# A nanobody against an Eggerthellaceae sugar ABC transporter substrate-binding protein

A phenylalanine lies among acidic and polar side chains on a helical face of the target, a sugar ABC transporter substrate-binding protein from Eggerthellaceae. The binder is a 113-residue nanobody, numbered sequentially rather than by an antibody scheme. Nothing here has been assayed: all structures and binding effects are model predictions.

Target sequence, possibly a single domain: MLSEWTLIDEVAAGTPTPGGGAAAAYVGALGSALNSMVGNLTVGKKSYVDVEDQVKECLSQLQRVREELLALSKKDSEAFAPLAACYKMPRATEEEKAQRTKAMQKALIDAIEVPLSIMKACARVIDLSDFMAHNGSKMALSDVATGVSFAKGALKGAALNIFVNAKMLEDRKLAKRYTDETECLIIEWGKRADDIYVFVLEGLR

Starting nanobody: EVQLVESGGGVVQPGGSLRLSCVASRIDIEFQIMAWYRQTPGNQRDWLATILVLEVTLYADSVKGRFTVSRDNAKNTVYLQMNSLRPEDTALYYCRDTNDNYWGQGTLVTVSS

Backbone model:
């Protein structure tokens, strides 16, 4: 049994982690992997010799973002424990309440930053997919479109815990900066992913 | 009509530096993958550097560590900072919009002592 099925079973289980953010990061990594497949099918082909060096550099960047997304999947699962631990902190005195609040606010920021990093990495997958759509093997471009669709879904799925956790931040200016950035990423990179998908699909029709 | 206009070329000594600019008109480069190429007489254009929308940068091995591509979207401009220039860097340098396949007219860089 492959260890990848363990993540799927764990996501499906009745436990709070791994959750939607960890799943989103994994799906984003698959989006990167599909674009890497297209690049690897492009390198070494005679008709693509003029773009071979560019595609190799793109493959290096796709590998880096894939590795980042796999690490972020794990970090997303791990971010739950510090937040959960804050519920066990003492709160009988005003000093204890203040310390608990401070720890909770820090844990919330950390819990926002991980899915935000997942979203940014998915945007980088979409950006690299645009490059691959214009430079990769035309016979394999359907896998670019598949990968960009996965990265779009992953980006949107990672966003949801940012909104949930930002509601609990006391610093309302910081919360607004997080939610504004998250909304901009969804709109901008959702549209860009759709444009790439249409570009590829029109070439297949 | 979309135009890409390169500038900043000139004559420099080996080891010197130049910054090339590519100003775009009638296209918003903020949403485009932009690239730099160079060409010597009798040869095909050689790819040098690419900058993606999120500013991920890709470089040819021949220029890694010496050249830096960047963009200023407010000025609709792409830059190529060229350091530690060598005589083999002498070429006509072109800016390209990868998505729509627009090219500039080129700017000449000559590296000689």
């Amino acid at each position: 049994m492959l260890s990848e099925w363990t993540l799927i079973d764990e996501v499906a289980a009745g436990t709070p982690t791994p959750g939607g953010g960890a799943a989103a990061a994994y799906v984003g990594a698959l989006g990167s992997a599909l674009n890497s497949m297209v690049g690897n099918l492009t390198v070494g082909k005679k008709s693509y010799v003029d773009v071979e060096d560019q595609v190799k550099e793109c493959l290096s960047q796709l590998q880096r973002v894939r590795e980042e997304l796999l690490a972020l999947s794990k970090k997303d699962s791990e971010a739950f424990a510090p937040l959960a631990a804050c519920y066990k902190m003492p709160r009988a005195t005003e000093e204890e309440k203040a310390q608990r609040t401070k720890a909770m606010q820090k844990a919330l920021i950390d819990a926002i930053e991980v899915p935000l990093s997942i979203m940014k990495a998915c945007a980088r997958v979409i950006d690299l997919s645009d490059f691959m759509a214009h430079n990769g093997s035309k016979m394999a471009l359907s896998d670019v479109a598949t990968g960009v669709s996965f990265a779009k879904g992953a980006l949107k799925g990672a966003a949801l815990n940012i909104f949930v956790n930002a509601k609990m931040l006391e610093d309302r200016k910081l919360a607004k900066r997080y939610t504004d950035e998250t909304e901009c990423l969804i709109i901008e990179w959702g549209k860009r992913a759709d444009d790439i998908y249409v570009f590829v699909l029109e070439g297949l029709r | 009509e979309v135009q890409l206009v390169e500038s900043g070329g000139g004559v420099v000594q080996p080891g010197g530096s130049l910054r090339l600019s590519c100003v775009a008109s009638r296209i918003d480069i903020e949403f485009q993958i932009m690239a730099w190429y160079r060409q010597t007489p009798g040869n095909q254009r050689d790819w040098l550097a690419t900058i993606l929308v999120l500013e991920v940068t890709l470089y040819a091995d021949s220029v890694k560590g010496r050249f830096t591509v960047s963009r200023d979207n407010a000025k609709n401009t792409v830059y190529l900072q060229m350091n530690s220039l060598r005589p083999e860097d002498t070429a006509l340098y072109y800016c390209r919009d990868t998505n729509d396949n627009y090219w500039g007219q080129g700017t000449l860089v000559t590296v000689s002592s």

That phenylalanine is target F131, initially touched by the binder's I33, T50 and L58. Nearby, the backbone of binder V53 and L54 hydrogen-bonds to target D127. Each design is compared with the reference, the best design up to that point, beginning with the starting nanobody.

## 1. L58->A

Binder L58, in CDR2, rests against target E57, Q61 and F131. If it becomes alanine, the binder is predicted to bind far worse. No reliable pose emerges. A methyl group probably cannot reach F131, leaving a gap in the interface.

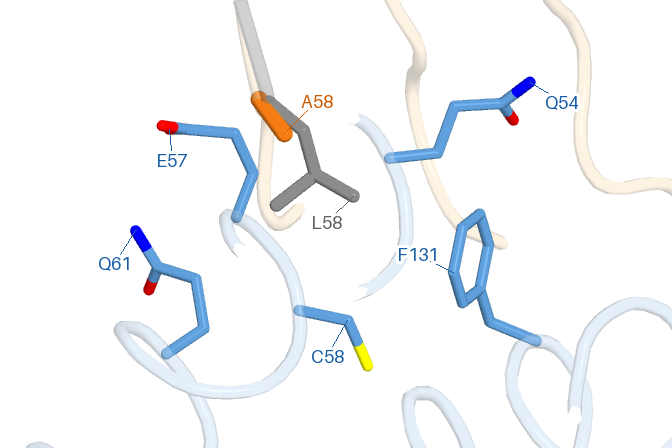
L58->A laid onto the earlier pose near target E57, Q61 and F131, with the old side chain gray, the new one orange and target residues blue. Throughout, dashed lines are the polar contacts of just the one model drawn; some don't hold up in repeat predictions, and the text doesn't count them.

## 2. L52->Y

Binder L52, also in CDR2, lies against target D127 and L128. The predicted affinity of the tyrosine variant falls far behind the reference. The model cannot place it confidently, perhaps because a rigid ring overfills a space that suits leucine.

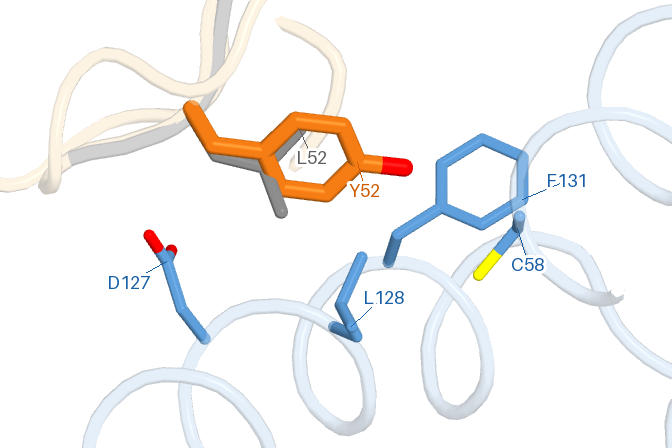
L52->Y beside target D127, L128 and F131.

## 3. F31->R and N99->A

Binder F31, in CDR1, grazes target E188 and R192, while N99, in CDR3, hydrogen-bonds to target D130 and touches H134. Under these mutations, computed affinity drops sharply. There is no dependable pose. Alanine gives up the side-chain hydrogen bond and arginine may repel R192, but their effects cannot be separated.

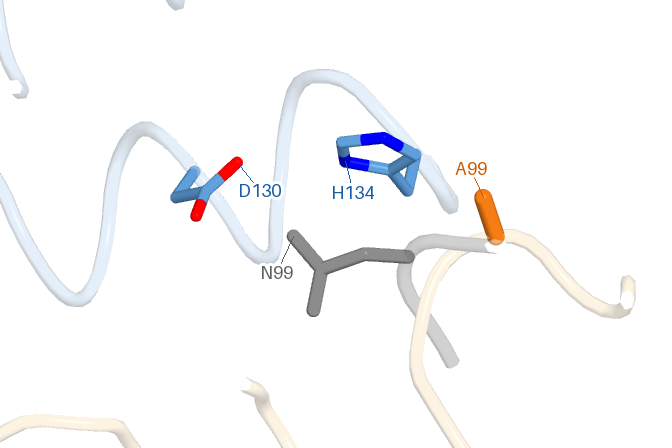
N99->A laid onto the earlier pose beside target D130 and H134.

## 4. V53->Y

Binder V53, in CDR2, sits against target W189 and R192, its backbone bonded to D127. With tyrosine here, the binder is expected to bind much less well. Its placement becomes uncertain. The larger side chain may push the loop away from D127.

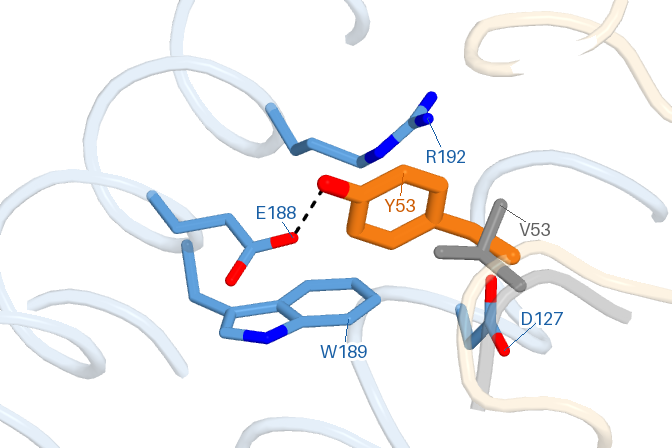
V53->Y among target D127, E188, W189 and R192.

## 5. I33->R

Binder I33, in CDR1, covers target D130 and F131. Set against the reference, the arginine variant comes out far behind in modelled affinity. No convincing complex forms. Arginine could in principle pair with D130, but a long, charged side chain is probably a poor substitute for compact packing on F131.

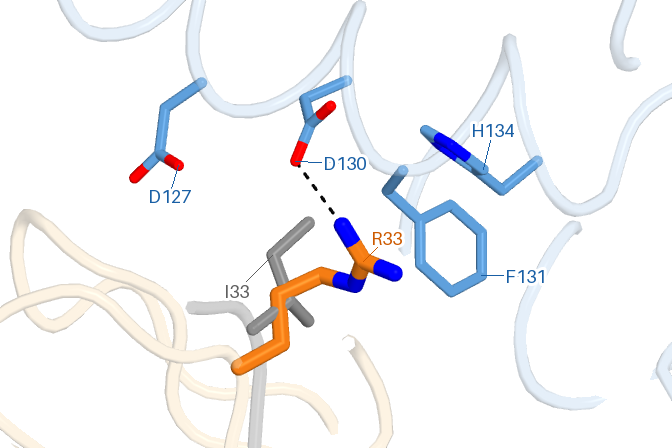
I33->R near target D127, D130, F131 and H134.

## 6. L58->F

Phenylalanine replaces the binder leucine that touches target E57, Q61 and F131. Under this mutation, predicted affinity rises, and the design becomes the reference.

The ring keeps E57 and F131 and reaches target C58 and L128, though it leaves Q61. It seems to fill a hydrophobic recess more completely. Binder T50 also trades its F131 contact for a hydrogen bond to target Q54, and binder D61 no longer lies close to the like-charged target E57.

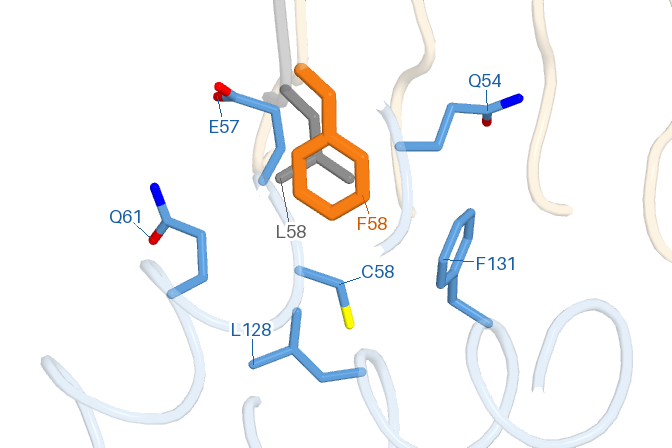
L58->F among target E57, C58, Q61, L128 and F131.

## 7. N99->H

In the new reference, binder N99 hydrogen-bonds to target D130 and touches H134, to which it also makes a backbone hydrogen bond. If it becomes histidine, the binder is predicted to bind about equally well, so the reference stands.

Histidine retains the D130 bond and packs against both residues, but the backbone bond disappears. The gain and loss may cancel.

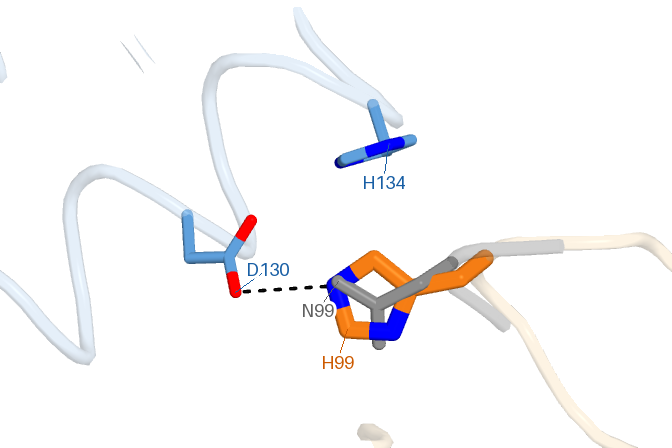
N99->H beside target D130 and H134.

## 8. L52->D and F58->Y

Binder L52 contacts target D127 and L128, and binder F58 contacts target E57, C58, L128 and F131. The double variant's computed affinity trails the reference by a wide margin. Its pose is unresolved. Aspartate would put a negative charge beside D127, and tyrosine a hydroxyl in a largely nonpolar recess; either could be responsible.

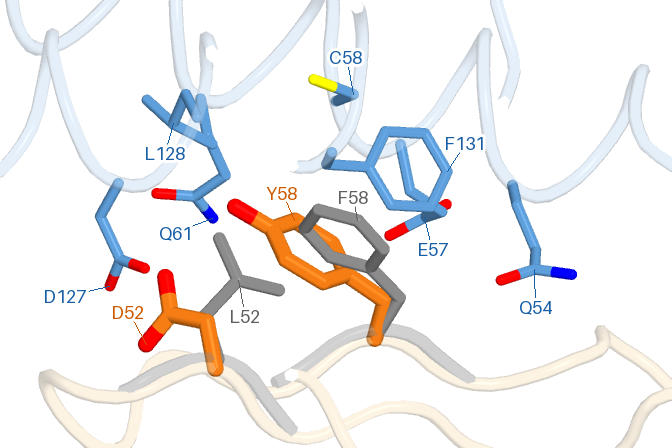
L52->D and F58->Y laid onto the earlier pose near target E57, C58, D127, L128 and F131.

## 9. V56->L and F58->M

Binder V56, in CDR2, touches target Q61, next to the recess occupied by binder F58. Under leucine and methionine respectively, predicted affinity moves steeply downward.

Leucine contacts target R124 instead of Q61. Methionine holds E57, C58 and F131 and adds Q61, but misses L128. Binder T50 loses its bond to target Q54, and binder D61 again approaches target E57. Much of what arrived with F58 is undone, although the leucine may share the blame.

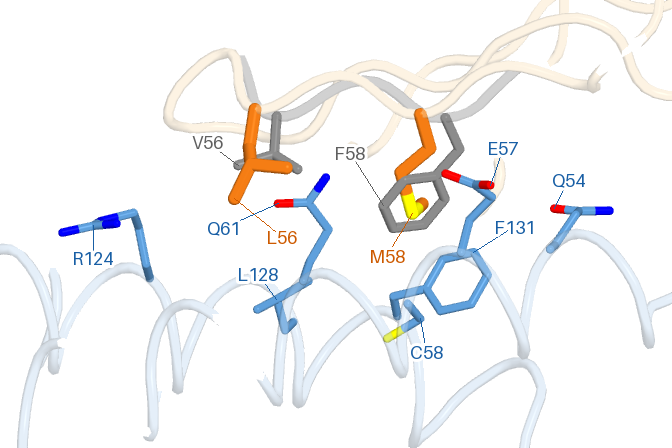
V56->L and F58->M near target E57, C58, Q61, R124, L128 and F131.

## 10. V53->I

This mutation adds one carbon to the binder valine that meets target D127, W189 and R192. If it is made, the binder is predicted to bind far worse.

Isoleucine keeps the same partners. Elsewhere, binder F58 gains target Q61 and binder N99 loses its backbone bond to target H134. These shifts do not explain so large a loss, though together with the tyrosine result it suggests little room beyond valine.

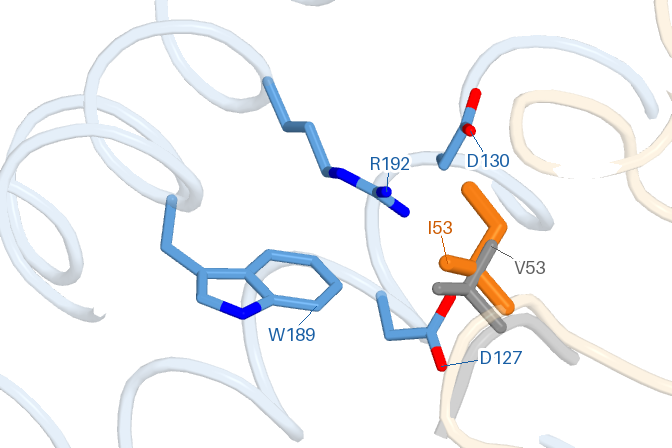
V53->I beside target D127, W189 and R192.

## 11. F31->P and N99->H

Binder F31 only brushes target R192, while binder N99 engages target D130 and H134. This variant's modelled affinity comes out ahead, and it becomes the reference with both mutations.

H99 makes the same contacts as in design 7, where it was neutral alone. That points to proline, by itself or in concert with histidine. P31 just skims target D130 and R192, and binder E30 now sits near the like-charged target E188, so contacts hardly account for the gain. Proline may instead stiffen CDR1 in a useful shape.

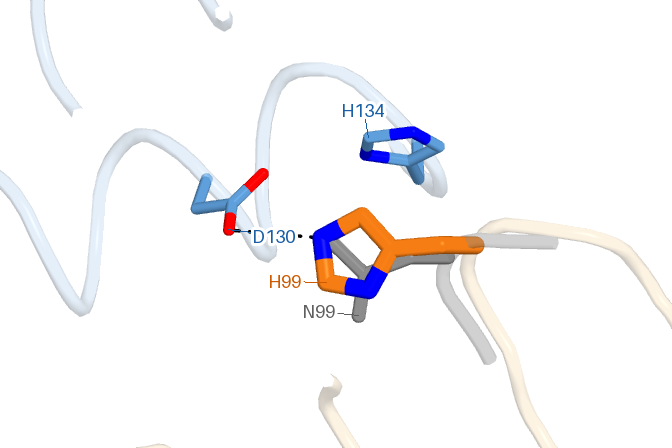
N99->H with target D130 and H134.

## 12. V56->G and F58->N

Binder V56 touches target Q61, and binder F58 now spans target E57, C58, Q61, L128 and F131. Under glycine and asparagine, expected affinity falls a long way. The model finds no trustworthy pose. Both mutations strip hydrophobic surface from CDR2, a plausible cause that cannot be assigned to either alone.

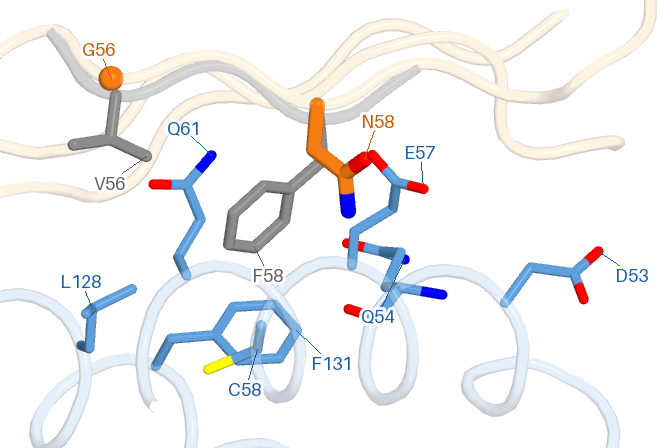
V56->G and F58->N laid onto the earlier pose near target E57, C58, Q61, L128 and F131.

## 13. V56->I

Binder V56, touching only target Q61, gains a carbon while staying beta-branched. With isoleucine here, the binder is predicted to bind better, and this design becomes the reference.

I56 keeps Q61 and extends to target R124, D127 and L128, while binder Y59 gains a backbone hydrogen bond to target E57. The extra carbon probably fills spare space. Leucine reached only R124 in design 9, so branching may matter, but position 58 also differed there.

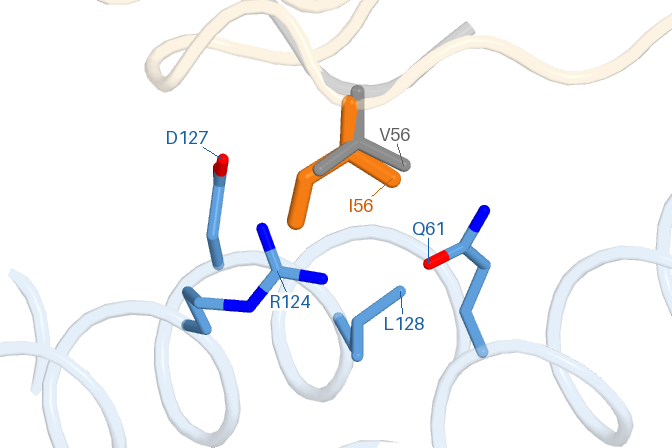
V56->I among target Q61, R124, D127 and L128.

## 14. Y59->R

Binder Y59, in CDR2, bonds to target E57 through its backbone. The arginine variant comes out about even in predicted affinity, and the reference is kept.

R59 makes only glancing contact with E57, with no salt bridge. The backbone bond is lost and binder D61 moves near E57. The added positive charge may offset these costs, or they may simply be small.

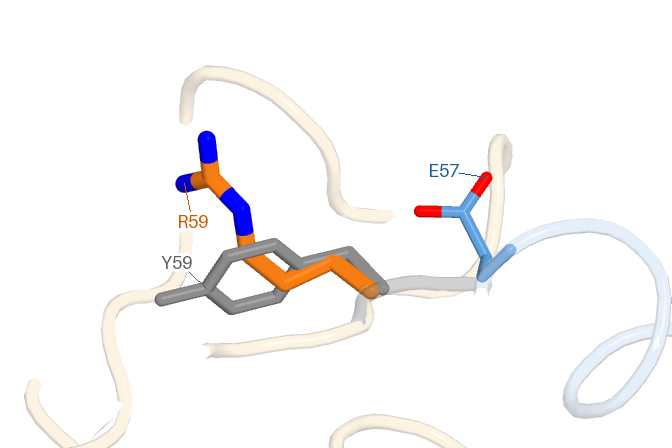
Y59->R beside target E57.

## 15. L52->R

Binder L52 still lies against target D127 and L128. Under arginine, computed affinity declines severely. No credible pose is found. Despite the neighboring aspartate, this position appears to need leucine's size and nonpolar character, which would also fit the tyrosine and aspartate variants.

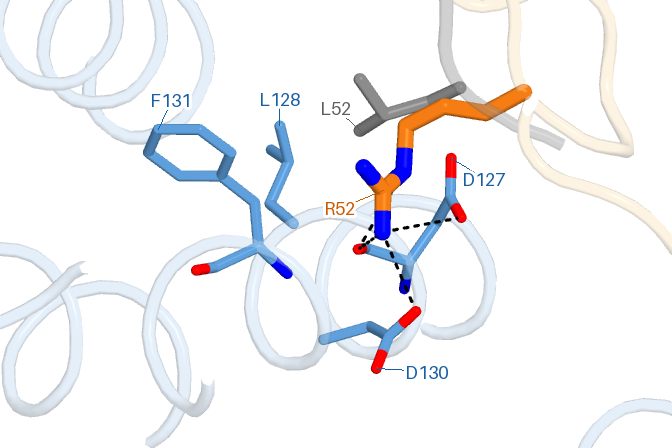
L52->R near target D127, L128, D130 and F131.

## The resulting design

Design 13 is the best overall, carrying F31->P, V56->I, L58->F and N99->H. Its modelled interface is confident, and it is predicted to bind far better than the starting nanobody.

Final sequence: EVQLVESGGGVVQPGGSLRLSCVASRIDIEPQIMAWYRQTPGNQRDWLATILVLEITFYADSVKGRFTVSRDNAKNTVYLQMNSLRPEDTALYYCRDTHDNYWGQGTLVTVSS

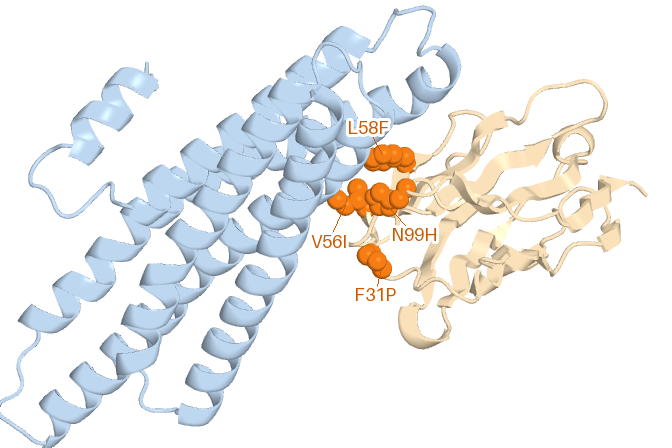
The final complex, with the target pale blue, the binder pale orange and side chains that differ from the start as orange spheres.

## What this target wants

The predictions favor closely fitted hydrophobic side chains over target L128 and F131, mostly supplied by CDR2. On the binder, that means phenylalanine at 58, isoleucine at 56, leucine at 52 and isoleucine at 33. Valine is preferred at 53, against target W189 and R192. Binder L54, never varied, packs on target A123, R124 and W189 and joins V53 in backbone bonding to D127.

Polar contacts surround this core. Binder Y37 and T50 hydrogen-bond to target Q54, and binder K64 forms a salt bridge with target E57, though none is tested by mutation. Binder position 99 accepts asparagine or histidine, both bonding to target D130. Position 59 tolerates arginine, and proline is favored at 31, at least alongside H99.

The predictions argue against enlarging binder residue 53, putting tyrosine at 52, or shrinking 58 to alanine. They also discourage arginine at 33 or 52: the nearby aspartates invite a positive charge, but nonpolar fit appears to matter more.